A nanobody against a SpoVG family protein

The target was a SpoVG family protein from Eubacteriales, possibly a single domain of it. Its binding site combined a strand and the loop that follows it with a helical stretch near the C-terminus. None of the structures or binding effects described here was measured; all are computational predictions.

Target sequence: MATTVAARIDRLNNDDSKTKAYATLTINDAFAIHGVRLIQGKNGLFASMPSRTVTNEQGETEYVPFANPITKEASDAVRTCLVNAYNEAVEAQSEFNDMLNSDIEEVPDEEEPLTQSM

Starting binder, a nanobody (VHH): QVQLVESGGGSVQAGGSLRLSCAASGVTSAIEAMGWFRQAPGKQREFVAAIDLVKRRTYYADSVKGRFTITRDNAKNTMYLQMDSLKPEDTAVYYCNALVRIGPGKYDYYWGQGTQVTVSS

Modelled complex:
């Protein structure tokens, strides 16, 4: 049986870090993996699973994921759904920003931040 | 950090009403705008309504003008969407969004997990 994955973006990050977004994955409509990050690498965006750190025998820090895809098909599905969700969220947020910075009004020109009657 | 939790979704017959809530928690003093988007199956996420807390203005998509009203209760850090005269085409998952200032001209964007609204004929 094929594994289904879905993603939603919880936060778009605009600091200077490589982390572009935080997301939640849903596996088979039954399990959620929180704290997934979408990271800008040199070869494009990739998913970073929630992880713990350990120190190896050489004293180097290693990251051990709490959950991860274990087949190429699952890895590709996770990356694809995360990138698609990311692009959709960025587009929506760009539209939101453009609306807020515009002097062009979609509704009557009233300064009533709590309620507006049509 | 800001967290957004939507509630108030459900099923209603055409012509009915629902009130969605988006509760914000965490470091909410830096929130400068909040809004609602929706996504129907197989469609792109689309803008519904917004409130600019700095300019004190509200915005609505043409498809919802006159039927939906966005408000905010500052004491509770909660935004509401009153949805009246609902139509089957309003069926979607509704997401709240917040624009949080992190520096001069720089913003982080937070999204809730969504709440389902279903309008039957």
């Amino acid at each position: 049986m094929a594994t289904t994955v879905a993603a939603r973006i919880d936060r778009l990050n605009n600091d200077d870090s490589k982390t572009k977004a935080y997301a939640t994955l849903t596996i088979n409509d039954a399990f959620a993996i929180h704290g997934v990050r979408l990271i800008q690498g040199k070869n494009g965006l990739f998913a970073s699973m929630p992880s713990r750190t350990v120190t190896n025998e050489q004293g180097e820090t290693e990251y051990v994921p709490f959950a991860n895809p274990i087949t190429k098909e699952a890895s590709d599905a996770v990356r694809t759904c995360l990138v698609n969700a990311y692009n959709e969220a960025v587009e929506a947020q760009s539209e939101f920003n453009d609306m807020l910075n515009s002097d062009i009004e979609e509704v009557p020109d009233e300064e009533e931040p709590l309620t507006q009657s049509m | 950090q800001v967290q957004l939790v939507e509630s108030g979704g459900g099923s209603v017959q055409a012509g009915g009403s629902l009130r969605l809530s988006c509760a914000a928690s965490g470091v909410t003093s830096a929130i400068e705008a909040m809004g609602w988007f929706r996504q129907a199956p197989g469609k792109q996420r689309e803008f519904v309504a917004a409130i600019d807390l700095v300019k004190r203005r509200t915005y609505y998509a043409d498809s919802v003008k006159g039927r939906f009203t966005i408000t905010r209760d500052n004491a509770k850090n909660t935004m509401y969407l009153q949805m009246d005269s609902l139509k089957p085409e309003d069926t979607a998952v509704y997401y709240c969004n917040a624009l949080v200032r992190i520096g001069p001209g720089k913003y982080d964007y937070y999204w809730g997990q969504g709440t389902q609204v279903t309008v039957s004929s």

Residues are numbered sequentially along each chain, without an antibody numbering scheme. In the starting model, the binder's CDR3 and adjoining framework ran along target residues Arg8 to Asp16. Residues from the framework and all three CDRs met the target's helical stretch, many of them around its Phe96. Each mutation was made in the binder, on the best design so far, and judged against that design.

Design 1. The mutation p.Asp108Leu replaced a CDR3 aspartate that formed a salt bridge with target Arg11 and a hydrogen bond to the backbone of target Asn14. This design was predicted to bind better and became the best design so far. Leucine packed against target Arg11 and Asn13. Nearby, binder Tyr107 and Tyr109 made new hydrogen bonds with target Asn14, and binder Lys106 settled against target Asp15. Exposed salt bridges often contribute little, and the added packing and bonding probably outweighed the loss.

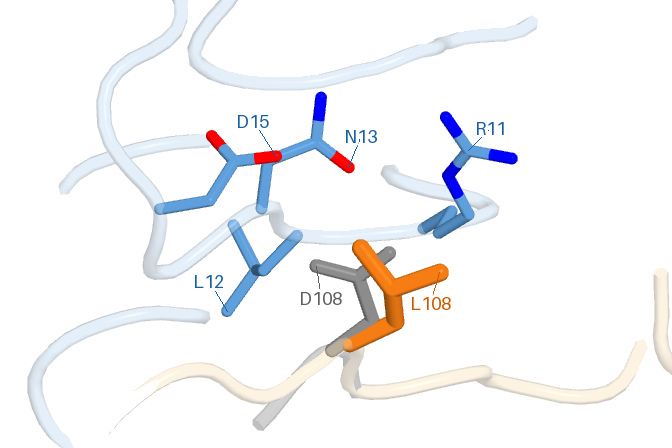
The p.Asp108Leu site with target Arg11, Leu12, Asn13 and Asp15, showing the old side chain in gray, the new one in orange and target residues in blue. The close-ups each come from a single predicted structure, whose polar contacts are dashed; the text counts only contacts that most of the models share.

Design 2. Binder Asn97, in CDR3, hydrogen-bonded to target Gln93 and lay against target Phe96. With p.Asn97Tyr, the nanobody was predicted to bind far worse, so the mutation was dropped. Tyrosine still touched Phe96 but made no bond to Gln93, and binder Tyr109 lost its bond to target Asn14. The ring may have been too bulky for this spot against the helix.

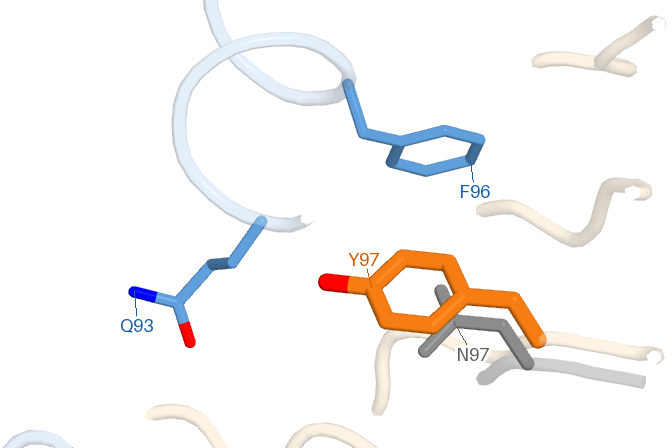
The p.Asn97Tyr mutation with target Gln93 and Phe96.

Design 3. In CDR2, p.Ala50Ser added a hydroxyl to a small side chain resting on target Phe96. Predicted binding was far worse, and alanine stayed. Serine kept the contact, but binder Phe47 no longer packed on Phe96. A polar group without a hydrogen-bond partner is costly to bury, and this one may also have disturbed the hydrophobic cluster around the target's ring.

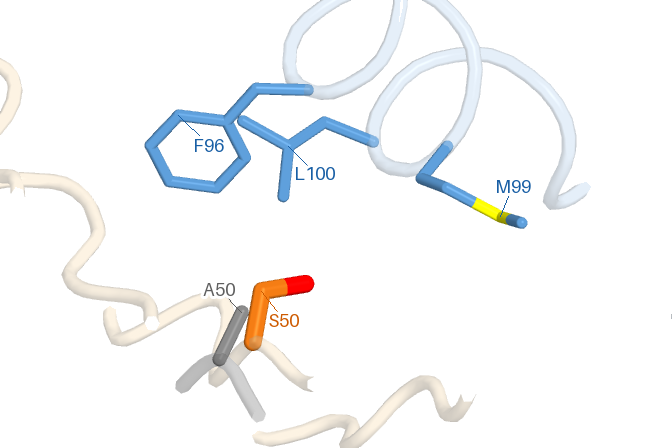
The p.Ala50Ser site beside target Phe96, Met99 and Leu100.

Design 4. The mutation p.Ala33Pro changed a CDR1 alanine that by then touched both Phe96 and Leu100 of the target. The variant was predicted to bind far worse and was set aside. Proline reached only Leu100. Its ring takes up more room and constrains the backbone, which could have spoiled the close fit against Phe96.

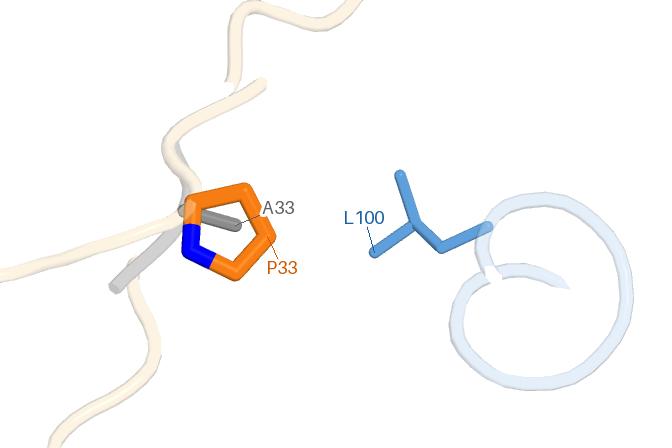
The p.Ala33Pro mutation with target Leu100.

Design 5. Also in CDR1, p.Val27Ile enlarged a residue that had no consistent contact with the target. The prediction was for worse binding, and valine was retained. Isoleucine made no lasting contact either, so the contacts did not explain the result.

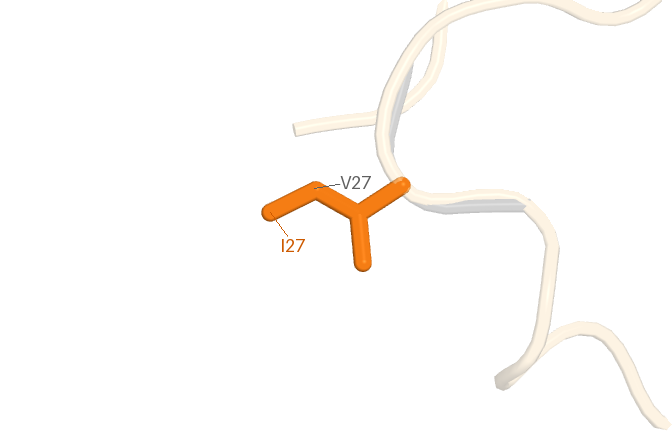
The p.Val27Ile site, with no target residue near enough to be drawn.

Design 6. Binder Tyr109, in CDR3, paired its backbone with target Leu12, packed against target Leu12, Asn14 and Gln93, and hydrogen-bonded to target Asn14 and Asn97. Carrying p.Tyr109Met, the nanobody was predicted to bind better, making it the best design so far. Methionine preserved the backbone pairing and the Gln93 contact, and newly reached target Phe96. The tyrosine's other contacts disappeared, as did the bond from binder Asn97 to target Gln93. A flexible, nonpolar side chain apparently suited the space between strand and helix well enough to repay those losses.

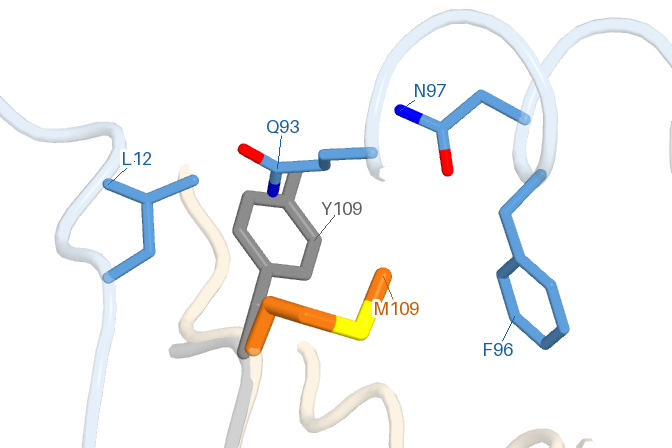
The p.Tyr109Met mutation among target Leu12, Gln93, Phe96 and Asn97.

Design 7. The mutation p.Ile102Phe put an aromatic ring at a CDR3 position that only grazed target Asp15. This design was predicted to bind far worse and was not kept. It could not be placed on the target with confidence, leaving no new contacts to interpret. Perhaps the larger side chain altered the shape of the loop.

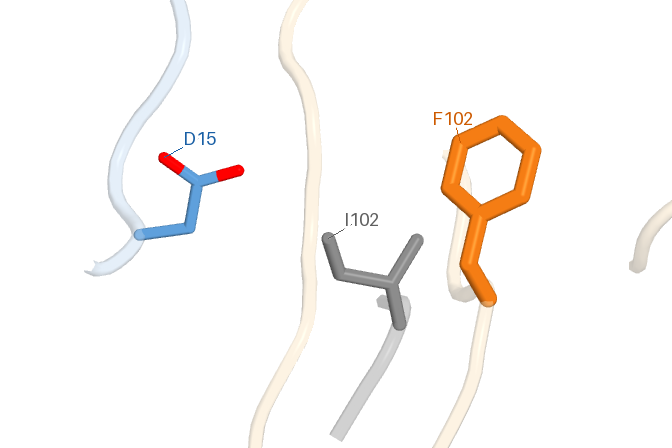
The p.Ile102Phe variant laid onto the earlier design's pose, with target Asp15.

Design 8. Binder Met34, in CDR1, had only marginal contact with target Phe96. After p.Met34Leu, predicted binding was worse, so methionine remained. Leucine's contact was just as faint and offered no explanation. This position usually points into a nanobody's core, where a branched side chain might have shifted the neighbouring residues.

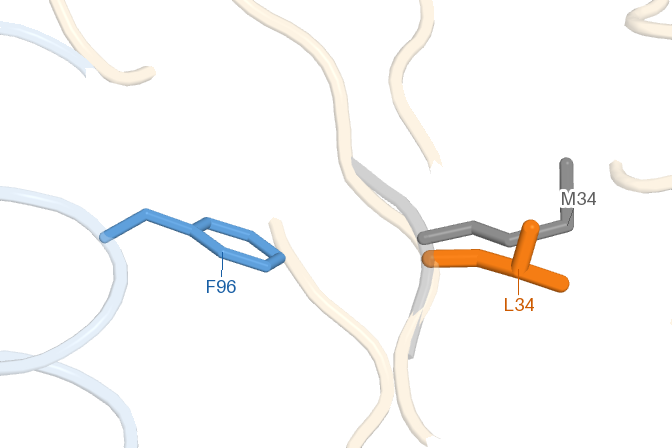
The p.Met34Leu site with target Phe96.

Design 9. With p.Leu108Arg, a positive charge replaced the CDR3 leucine that packed on target Arg11 and Asn13. The resulting nanobody was predicted to bind far worse, and leucine was retained. No reliable binding pose emerged. Repulsion from target Arg11 was a plausible cause, since both the original aspartate and the neutral leucine had been accommodated beside it.

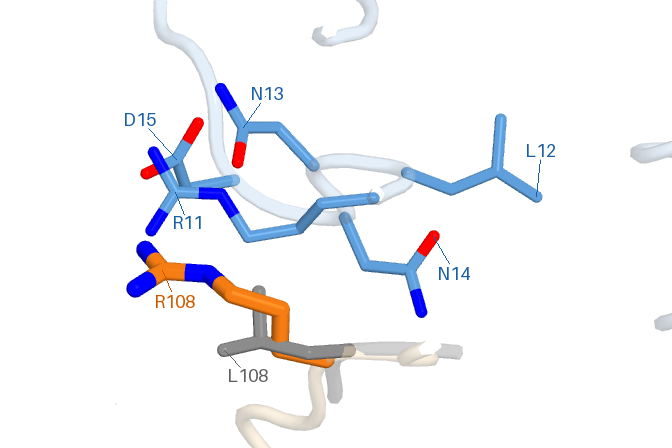
The p.Leu108Arg mutation with target Arg11, Leu12, Asn13, Asn14 and Asp15.

Design 10. Binder Leu99, in CDR3, lightly brushed target Phe96, Asn97 and Leu100. The p.Leu99Lys variant was predicted to bind better and took over as the best design so far. Lysine formed a hydrogen bond with target Asn97. Its long side chain and terminal amino group probably turned a loosely engaged position into a specific polar contact with the helix.

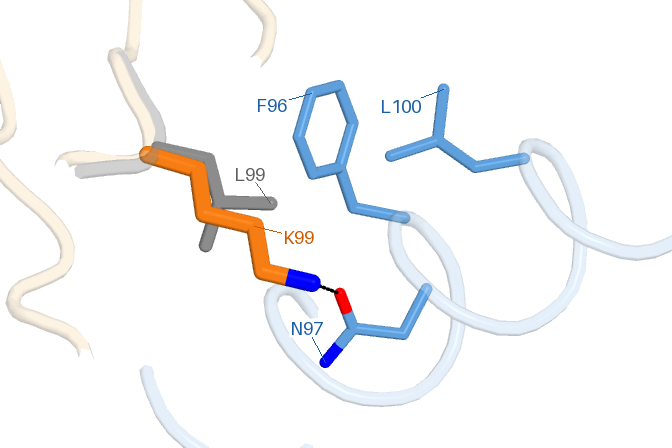
The p.Leu99Lys site facing target Phe96, Asn97 and Leu100.

Design 11. The mutation p.Met109Ala shortened the CDR3 methionine, which packed on target Gln93 and Phe96 while its backbone paired with target Leu12. This design was predicted to bind worse, and methionine stayed. Alanine kept the pairing and touched Leu12 and Gln93, but not Phe96. Binder Asn97 regained its bond to target Gln93, whereas binder Phe47 lost contact with target Glu95 and binder Tyr59 lost its bond to the backbone of target Leu100. Of the residues tried at binder position 109, only methionine packed on Phe96, which likely explained its advantage.

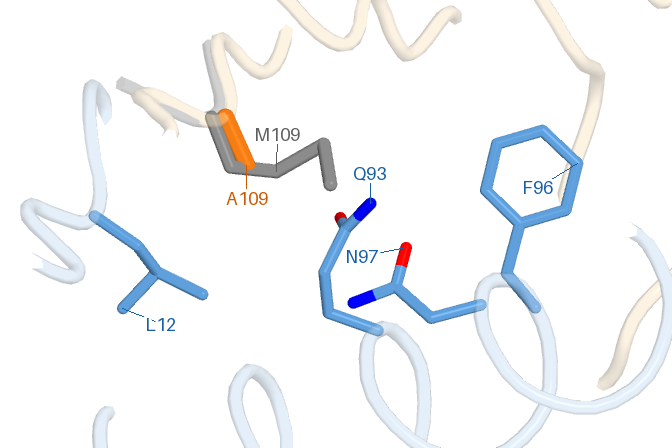
The p.Met109Ala mutation with target Leu12, Gln93, Phe96 and Asn97.

Design 12. At this stage binder Tyr107, in CDR3, paired its backbone with target Asn14, packed on target Asn14 and Gln93, and hydrogen-bonded to target Asn97. For p.Tyr107Gln, the prediction was far worse binding, and the mutation was discarded. Glutamine kept only a hydrogen bond from its backbone to Asn14. Binder Lys106 lost its packing on target Asp15 and its salt bridge with target Asp16, and the backbone of binder Arg45 released target Glu88. The tyrosine seemed to have braced CDR3 by spanning the target's strand and helix.

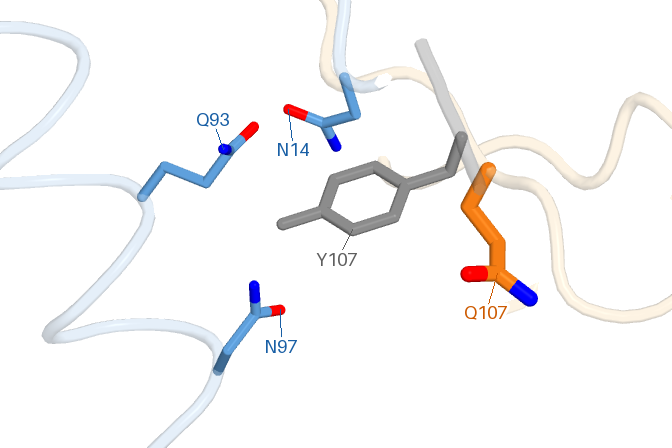
The p.Tyr107Gln site with target Asn14, Gln93 and Asn97.

Design 13. The mutation p.Ile102Leu exchanged the CDR3 isoleucine, still at the fringe of target Asp15, for its isomer. The variant was predicted to bind about as well, and the best design so far kept isoleucine. Leucine made the same faint contact. Taken with design 7, this suggested that the loop tolerated an aliphatic residue of equal size more readily than a larger ring.

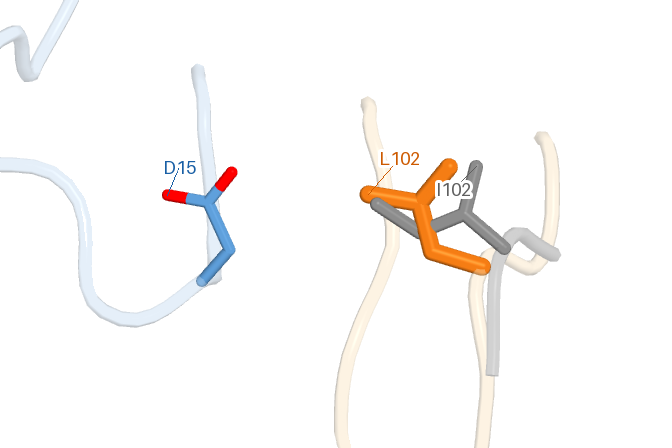
The p.Ile102Leu mutation near target Asp15.

Design 14. In CDR2, p.Tyr59Asn replaced a tyrosine that lay against target Met99 and Leu100 and hydrogen-bonded to the Leu100 backbone. Predicted binding was essentially unchanged, and the mutation was not adopted. Asparagine packed on Met99 and bonded to that residue's backbone instead, while binder Lys55 lost its own bond to the Leu100 backbone. The new bond may have roughly offset what was lost.

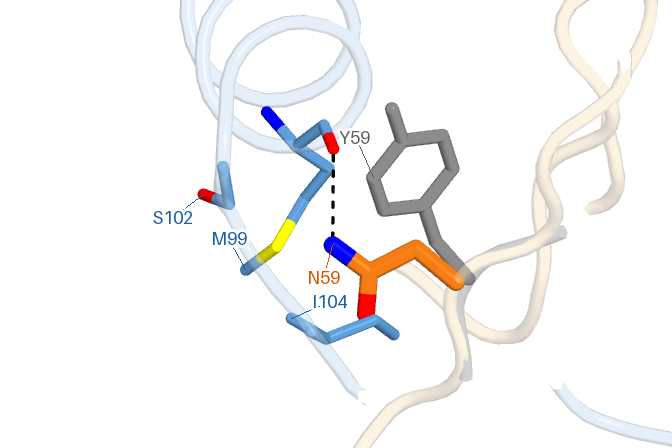
The p.Tyr59Asn site with target Met99, Ser102 and Ile104.

Design 15. The mutation p.Ala33Leu enlarged the CDR1 alanine sitting against target Phe96 and Leu100. This nanobody was predicted to bind far worse, so alanine remained. Leucine touched both residues, yet binder Asp52 lost target Leu100, binder Phe47 lost target Glu95, and binder Arg45 lost its backbone bond to target Glu88. The extra bulk probably pushed the helix away. Together with the proline result, this pointed to a space with little room beyond a methyl group.

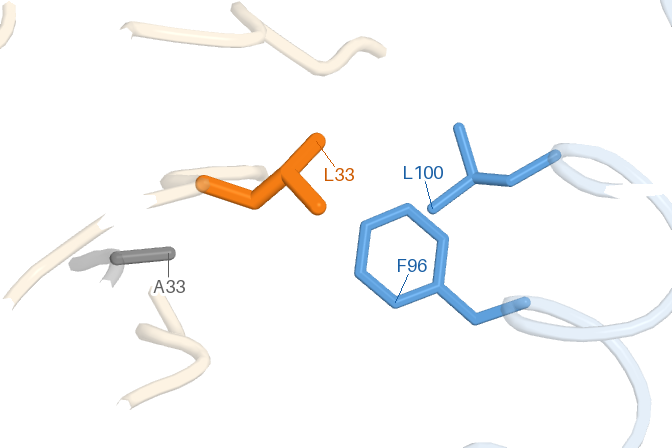
The p.Ala33Leu mutation against target Phe96 and Leu100.

Design 16. With p.Tyr107Thr, a short, branched residue replaced the CDR3 tyrosine linking target Asn14 to target Gln93 and Asn97. Binding was predicted to be far worse, and tyrosine was retained. The nanobody shifted on the target, and threonine kept only a bond from its backbone to Asn14. Binder Lys106 lost its salt bridge with target Asp16, and binder Leu108 came away from target Arg11 and Asn13. As with glutamine, polarity alone apparently could not replace the ring's reach and packing.

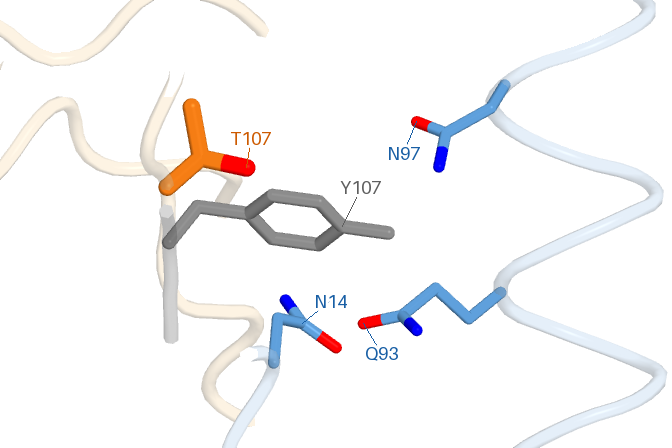
The p.Tyr107Thr site with target Asn14, Gln93 and Asn97.

The best design overall was design 10, carrying p.Leu99Lys + p.Asp108Leu + p.Tyr109Met. It was predicted to bind far better than the starting nanobody, and its interface was modelled with confidence.

Final sequence: QVQLVESGGGSVQAGGSLRLSCAASGVTSAIEAMGWFRQAPGKQREFVAAIDLVKRRTYYADSVKGRFTITRDNAKNTMYLQMDSLKPEDTAVYYCNAKVRIGPGKYLMYWGQGTQVTVSS

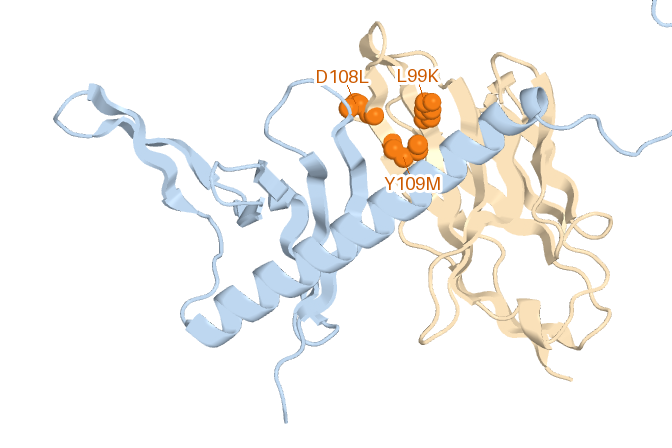
The whole final complex, with the target in pale blue, the binder in pale orange and the side chains that differ from the start as orange spheres.

Along the target's strand, the predictions favored a binder whose backbone paired with Asp10, Leu12 and Asn14, here through binder Trp111, Met109 and Tyr107. They preferred nonpolar leucine at binder position 108, against target Arg11 and Asn13, over either charge tested. Between strand and helix, they favored tyrosine at binder position 107, flexible methionine at 109 to reach target Phe96, and lysine at 99 to bond with target Asn97.

On the helix, the predictions favored a snug, largely hydrophobic surround for target Phe96, with alanine at binder positions 33 and 50 and compact asparagine at 97. Binder Phe37 and Phe47 completed that surround, though neither was varied. Binder position 59 accepted either tyrosine or asparagine, and 102 either isoleucine or leucine. The changes to avoid were added bulk at binder positions 33, 97 and 102, a hydroxyl at 50, arginine at 108 and loss of the ring at 107. Even conservative swaps at binder Val27 and Met34, which made little or no contact, were predicted to weaken binding.